# Minibinder design against a Pedobacter DUF1320 protein

The binder covered a mostly helical surface of a DUF1320 domain-containing protein from Pedobacter sp., where exposed aliphatic and aromatic side chains lay among polar and charged ones. The binder itself had 63 residues, arranged as an N-terminal loop followed by two helices.

Target sequence: MFITKDDYLPQIKQNNLESMIQANPAILTSAEAMALDTLKSYLFDRYDTAKIFAATGTERNMHLVQCGVNLVLHLIYQRLPNHRIAPHVEAAYNETINFLERVADGKNGLDLPRRTNPKTGESQQTFRWGSEKKRSLI

Starting binder: QLSFFSPSVAKQVAYVVDDMQEYIEEKEEEAEEEGGEGEEELALAEELFQIFMLLLARAMEAQ

The predicted pose of the binder on its target:
């Protein structure tokens, strides 16, 4: 209701509209797959990524959906050799990466399914190779 | 496919479409002034514009 296809059509050249109908989805599909893999890589240690990314509709974490979109838009822009990335796309990408790094480091917690120990069902946080040494100082 | 689009995503993609349209118009003008140089960059920009338009259409349908 807020923005309809008709609201955009007057701003689009006729040949661009015809090109949209013929768009090759492979570029988009690849960017979406790469964005999802990136999200999973940051979340894997602390969260049940299989459960998180199986969610649909309103069950999805909308912050992660927004992160995924930010990554996709940036990945598509990167295909241009000399194009300056739109400032808001670059800023959103940097903010997304910074947020995901803080989540991976445990500095930000998300209200999302955590990894569990298969034997006990209890919440589990898996240390990566480099982080295991940090706990041995106690 | 981005099956998880929301109305706020549609607005973000619309901004990206506008930015890309401006970039293409700049490159079309440059190509005309320079005798057709940059046609490969222009063709790529138009392909990516089509991808952003596809994203926009999907985001609007999810509303």
């Amino acid at each position: 209701m807020f923005i309809t296809k008709d609201d955009y059509l007057p701003q689009i050249k006729q040949n661009n509209l015809e090109s949209m109908i013929q768009a090759n989805p492979a570029i988009l599909t690849s960017a979406e797959a790469m964005a999802l893999d990136t999200l999973k890589s940051y979340l894997f240690d602390r969260y049940d990524t299989a459960k998180i990314f199986a969610a649909t509709g309103t069950e999805r974490n909308m912050h992660l959906v927004q992160c995924g979109v930010n990554l996709v838009l940036h990945l598509i822009y990167q295909r241009l050799p000399n194009h300056r990335i739109a400032p808001h796309v670059e800023a959103a990408y940097n903010e997304t990466i910074n947020f995901l790094e803080r989540v991976a480091d445990g500095k930000n917690g998300l209200d999302l399914p955590r990894r569990t120990n298969p034997k006990t069902g209890e919440s589990q946080q898996t240390f990566r190779w480099g982080s295991e040494k940090k706990r041995s100082l106690i | 496919q981005l099956s998880f689009f929301s109305p706020s995503v549609a607005k973000q993609v619309a901004y990206v479409v506008d930015d890309m349209q401006e970039y293409i118009e700049e490159k079309e003008e440059e190509a005309e002034e320079e005798g057709g140089e940059g046609e490969e960059e222009l063709a790529l920009a138009e392909e990516l514009f089509q991808i952003f338009m596809l994203l926009l259409a999907r985001a609007m349908e999810a509303q």

Nothing described here was made or assayed, and all structures and binding effects are computed predictions.

In the starting model, the binder's loop lay near target Glu32, Arg60 and Val65. Its first helix ran past target Gln66, Val69 and Tyr77, and its second crossed Ile27, Leu28, Ile76 and Leu80. Each round changed the binder and compared it with the template, meaning the best design up to that point.

## Round 1: F4L+A45S

Here is what F4L+A45S did to the binder: it lowered predicted affinity. Binder Phe4, in the loop, had rested against target Arg60 and Val65, while Ala45, in the second helix, grazed target Leu80. The variant could not be placed reliably, so neither the lost ring nor the added hydroxyl could be singled out. The template was kept.

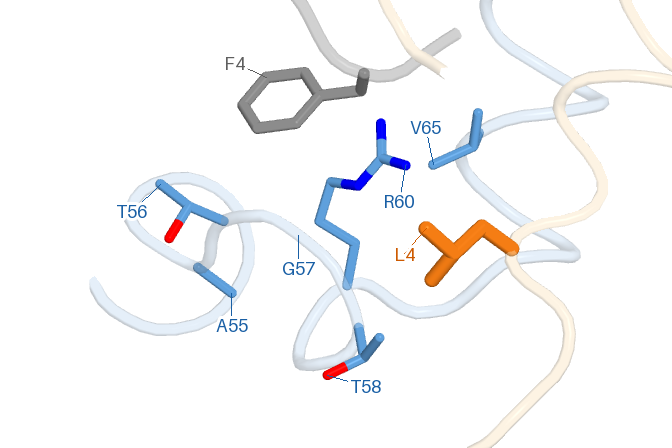
F4L near target Arg60 and Val65, with the variant laid onto the earlier pose (old side chain gray, new one orange, target residues blue). Here and below, any dashes link polar atoms that lie close in one sampled model; the text counts only contacts that most of the models share.

## Round 2: F5Y+M60L

F5Y+M60L made predicted binding stronger, and the variant became the template. Binder Phe5 had brushed target Arg60, whereas Tyr5 found no lasting partner. Near the end of the second helix, Met60 had lain against target Thr4, Lys5 and Tyr8, and Leu60 met the nonpolar Leu9 instead.

The binder also shifted. Its Gln12 gained a hydrogen bond to target Asn70 and contact with Leu73, while its Phe4 left target Val65. The new seating may have helped, but neither change could be credited alone.

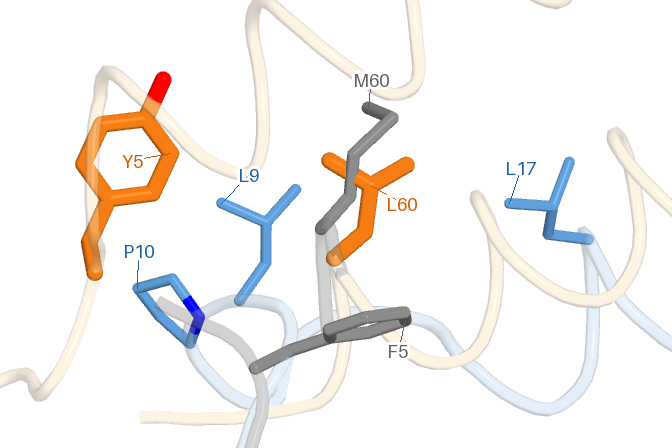
M60L and F5Y with target Leu9, Pro10 and Leu17, the old binder laid onto the new pose.

## Round 3: F52W

A note on F52W: predicted binding went down. Binder Phe52, in the second helix, had fitted against target Leu73, Ile76 and Tyr77. Tryptophan kept the last two but lost Leu73, and the binder moved, suggesting that the double ring was too large for this hydrophobic patch. Phe52 stayed.

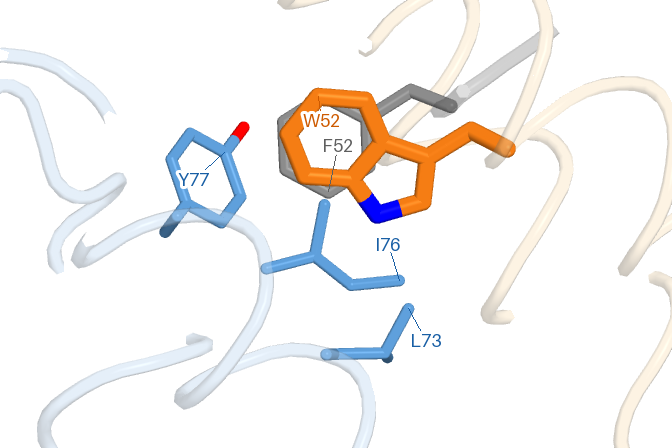
F52W beside target Leu73, Ile76 and Tyr77.

## Round 4: Q63Y

When Q63Y was introduced, modelled binding to the target weakened. Neither glutamine nor tyrosine held a steady contact from the binder's C-terminus. Elsewhere, binder Ile51 lost touch with target Asn24, but the contacts gave no clear explanation. The change was dropped.

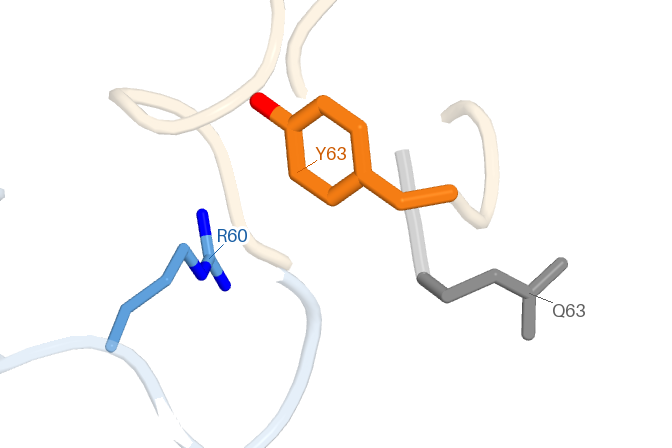
Q63Y with target Arg60, the old binder laid onto the new pose.

## Round 5: E47A

For predicted binding, E47A was highly detrimental. Binder Glu47, in the second helix, had leaned on target Ile27, and the alanine variant had no dependable pose. Glutamate offers both a carbon stem for packing and a negative charge, and losing either could have mattered. Glu47 was retained.

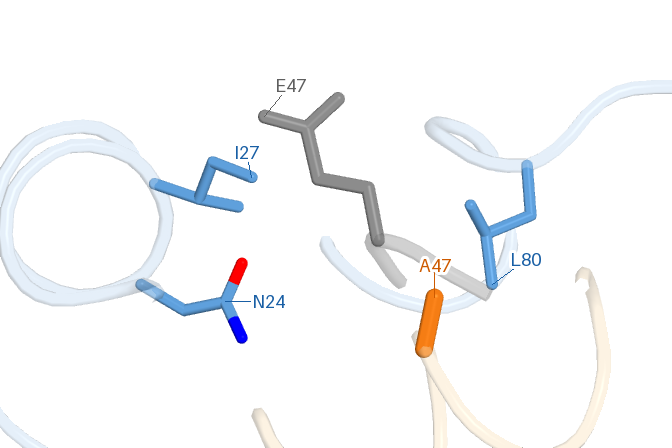
E47A near target Asn24, Ile27 and Leu80.

## Round 6: L48H

Here is what L48H did: it sharply lowered computed affinity. Binder Leu48, in the second helix, had sat against target Arg79 and Leu80. With histidine, the model no longer settled on a binding position. A rigid, polar ring was probably a poor match for the hydrocarbon surface there, and the template stood.

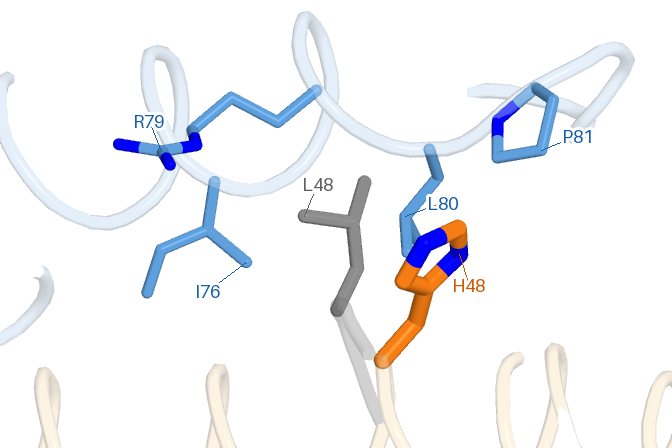
L48H among target Ile76, Arg79, Leu80 and Pro81.

## Round 7: F4M

F4M made predicted binding weaker and was discarded. Binder Phe4 had no persistent target contact in this template, and methionine made none either. The pose nevertheless shifted, separating binder Gln50, Ile51 and Met53 from target Ala23, Asn24 and Ile21, respectively. Any benefit of the ring therefore seemed indirect.

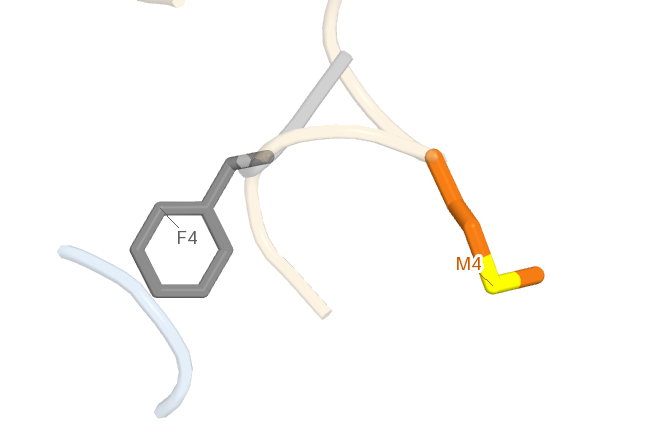
F4M, the old binder laid onto the new pose, with no target residue close enough to draw.

## Round 8: L48V

A note on L48V: predicted binding went up. Where binder Leu48 had touched target Arg79 and Leu80, the shorter valine nestled against Ile76 and Leu80, both hydrophobic. As the pose adjusted, binder Glu47 formed a salt bridge with target Arg79, and binder Val16 reached target Leu73, although contacts with target Asn24 and Ile21 were lost. The smaller side chain may have let the helix sit more favorably. Val48 entered the template.

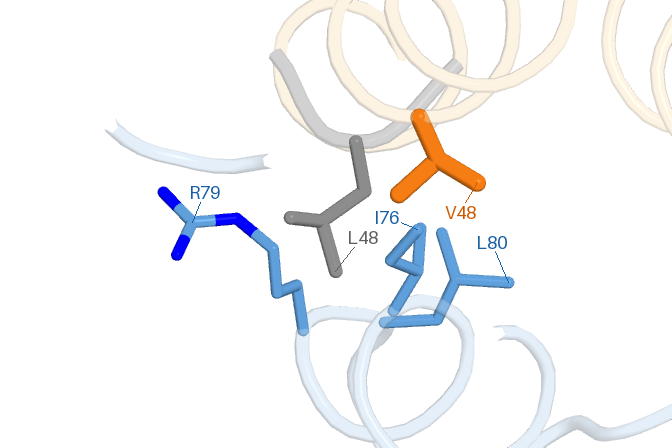
L48V beside target Ile76, Arg79 and Leu80.

## Round 9: A45F

With A45F in the binder, binding was predicted to weaken greatly. Phenylalanine pressed on target Leu80, which Ala45 had only skimmed. However, binder Tyr23 lost Leu80, and binder Val48 and Leu60 lost target Ile76 and Tyr8. The ring apparently crowded out existing packing, which new contacts from binder Phe4 did not offset. Ala45 remained.

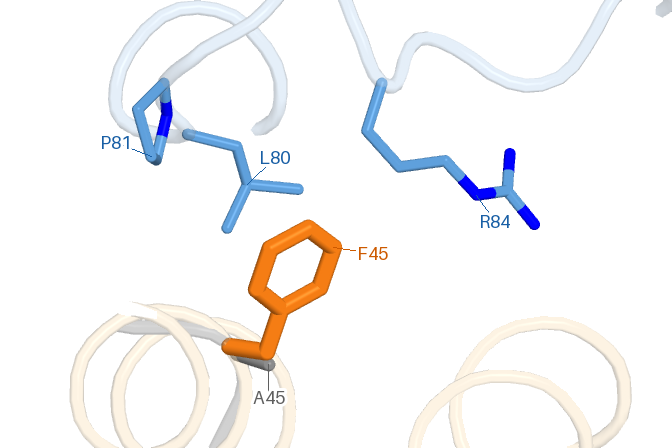
A45F near target Leu80, Pro81 and Arg84.

## Round 10: L44I+V48I

For modelled binding, L44I+V48I was detrimental. In the binder's second helix, Ile44 added target Leu80 to the Pro81 contact that leucine had made. Ile48 held Leu80 but traded target Ile76 for Arg79, much like the earlier leucine. The extra carbon at 48 may have spoiled the fit, although the two changes were not separated. Neither was adopted.

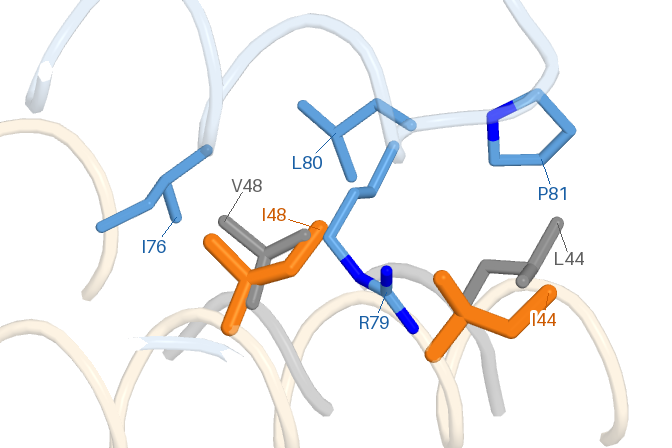
V48I and L44I with target Ile76, Arg79, Leu80 and Pro81.

## Round 11: L44A+Q63N

Here is what L44A+Q63N did: it left predicted affinity about the same. Binder Leu44 had rested on target Pro81, and alanine only brushed Arg79, Leu80 and Pro81. The binder's terminal Asn63 grazed target Phe2, where glutamine had made no lasting contact. Gains and losses elsewhere may have cancelled, but a large side chain at 44 looked dispensable. The template did not change.

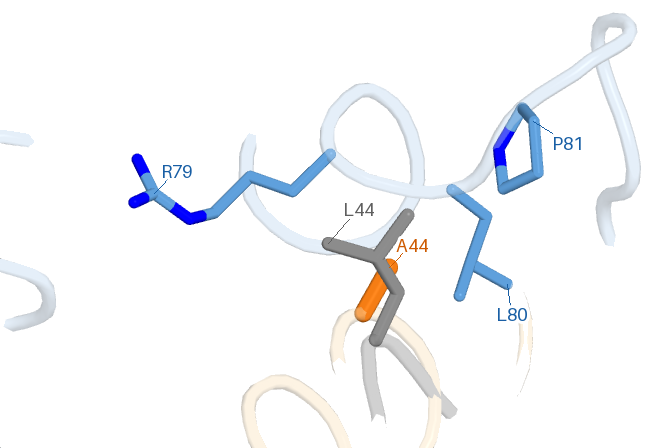
L44A near target Arg79, Leu80 and Pro81.

## Round 12: V48F

V48F made predicted binding far weaker. Binder Val48 had fitted against target Ile76 and Leu80, but the phenylalanine variant gave no trustworthy pose. Since this ring is nonpolar, the result suggested that size and shape mattered here as well as hydrophobicity. Valine was kept.

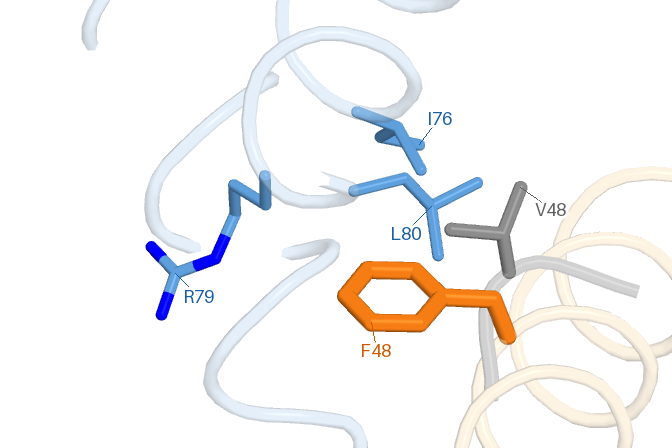
V48F against target Ile76, Arg79 and Leu80.

## Round 13: L60M

A note on L60M: predicted binding essentially stayed put. In this template binder Leu60 touched target Tyr8, and the restored methionine touched Leu9 instead. Either hydrophobic side chain seemed adequate, which cast doubt on leucine itself as the source of the gain in round 2. The template kept Leu60.

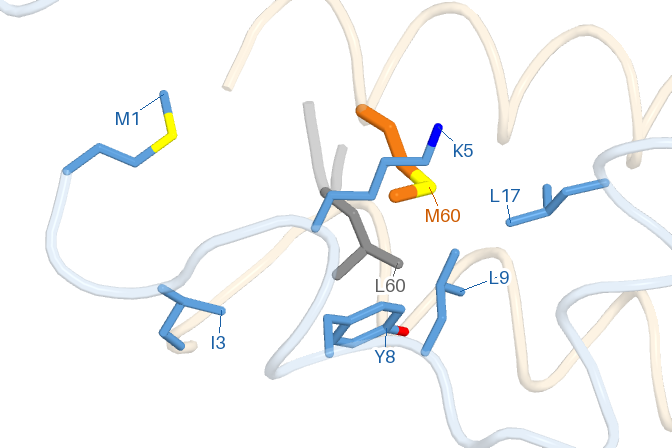
L60M near target Lys5, Tyr8 and Leu9.

## Round 14: S3D

When S3D was introduced, computed binding stayed about the same. Binder Ser3, in the loop, already touched and hydrogen-bonded to target Arg60. Aspartate made a salt bridge and a backbone hydrogen bond with that arginine, and also bonded to the backbone of target Gly57. The cost of stripping water from the charges may have cancelled the benefit. Ser3 stayed.

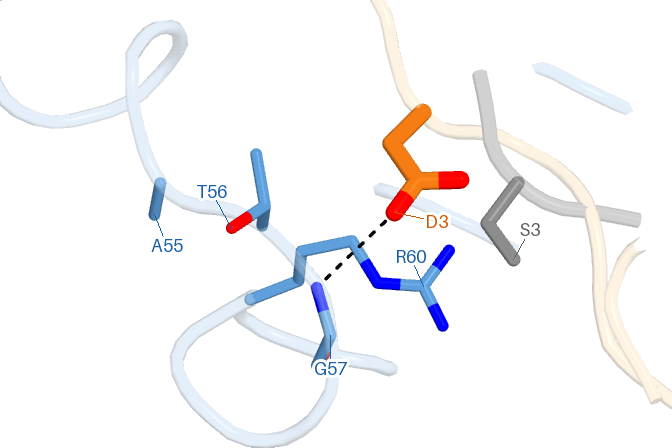
S3D beside target Gly57 and Arg60.

## Round 15: L2Y

For predicted binding, L2Y was beneficial. Binder Leu2 had scarcely reached target Gly68, whereas tyrosine lay against Leu36, Phe53, Arg60 and Val65. Nearby, binder Phe4 gained target Ala35, Leu36 and Leu39, although binder Leu60 left target Tyr8. The broad ring probably anchored the loop on this largely nonpolar surface. Tyr2 was carried forward.

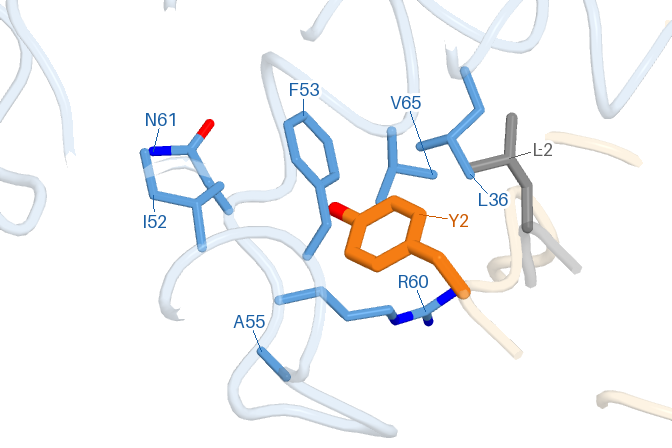
L2Y among target Leu36, Phe53, Arg60 and Val65, the old binder laid onto the new pose.

## Round 16: F4P+I51W

Here is what F4P+I51W did: it lowered predicted affinity by a wide margin. Binder Phe4 had by now settled among target Glu32, Ala35, Leu36, Leu39, Gly68 and Val72, while proline merely skimmed Arg60 and Val65. In the second helix, Trp51 kept isoleucine's contacts with target Ile27 and Ile76 but exchanged Leu28 for Arg79. Binder Glu47 and Val48 lost packing too. Either the vacated pocket or the added bulk could have been responsible, and both changes were dropped.

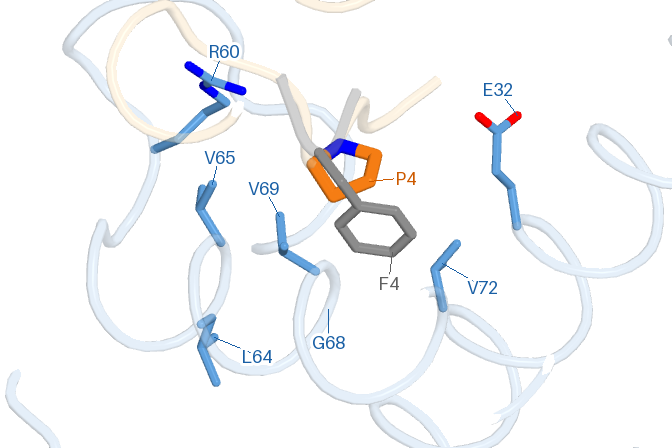
F4P with target Glu32, Arg60, Val65, Gly68 and Val72.

## Round 17: V13I

V13I made modelled binding stronger and joined the template. Binder Val13, in the first helix, had no steady target contact, and the longer isoleucine just reached target Val69. Binder Tyr5 also came to rest on target Glu32. A snugger hydrophobic fit was plausible, though so light a touch explained the gain only in part.

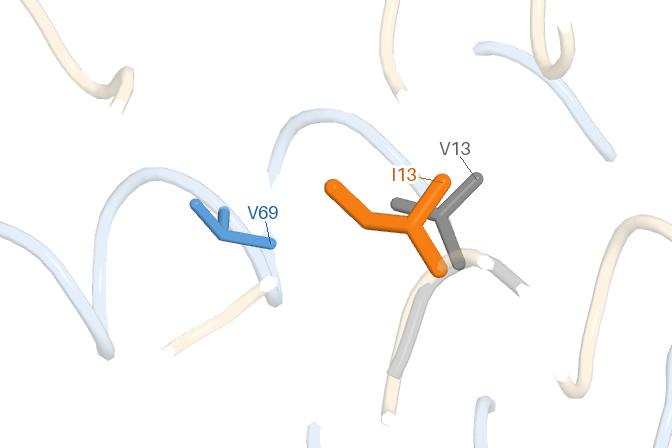
V13I next to target Val69.

## Round 18: Y2F

A note on Y2F: predicted binding held roughly steady. Phenylalanine kept binder Tyr2's contacts with target Phe53 and Arg60, and touched Val65 in place of Leu36. The ring therefore seemed to matter more than the hydroxyl. Tyr2 was retained.

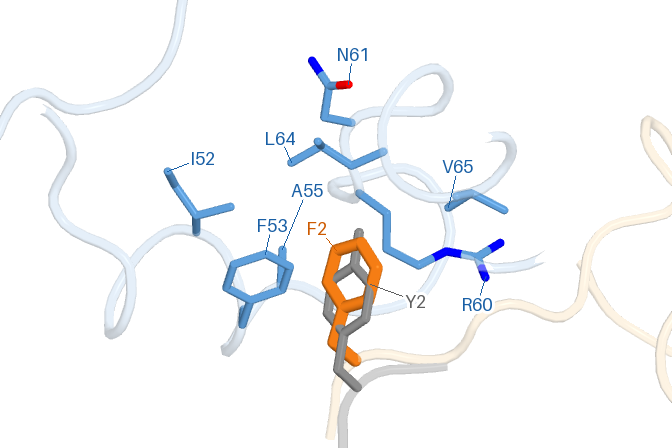
Y2F near target Phe53, Arg60 and Val65.

## The final design

The best design came from round 17 and carried L2Y+F5Y+V13I+L48V+M60L. It was predicted to bind far better than the starting binder, with a confidently modelled interface.

Final binder: QYSFYSPSVAKQIAYVVDDMQEYIEEKEEEAEEEGGEGEEELALAEEVFQIFMLLLARALEAQ

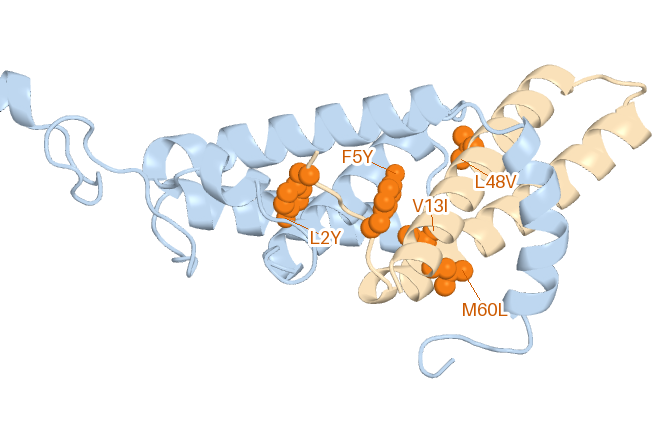
The whole final complex, with the target pale blue, the binder pale orange and side chains that differ from the start as orange spheres.

## What the target wants from a binder

In the binder's loop, the predictions favored aromatic rings: tyrosine or phenylalanine at 2, against target Phe53 and Arg60, and phenylalanine at 4, against Leu36, Leu39 and Val72. Binder Tyr5 added hydrogen bonds to target Glu32 and Arg60.

Along the first helix, they favored isoleucine over valine at 13. The final model also had polar pairings, not tested individually, between binder Gln12 and target Gln66 and Asn70, and between binder Asp19 and target Tyr77 and Arg84.

In the second helix, they favored closely sized hydrophobic residues: valine at 48 against target Ile76 and Leu80, and phenylalanine at 52 against Leu73, Ile76 and Tyr77. Binder Ile51 covered target Ile27 and Leu28, and binder Glu47 supplied both packing on Ile27 and a charge partner for Arg79. Binder positions 3, 44 and 60 appeared more tolerant.

The predictions argued against rings at binder positions 45 and 48, tryptophan at 52, tyrosine at 63, trimming Glu47 to alanine and replacing Phe4. Added bulk paid off at position 2, but around target Leu80 the models favored compact side chains at 45 and 48.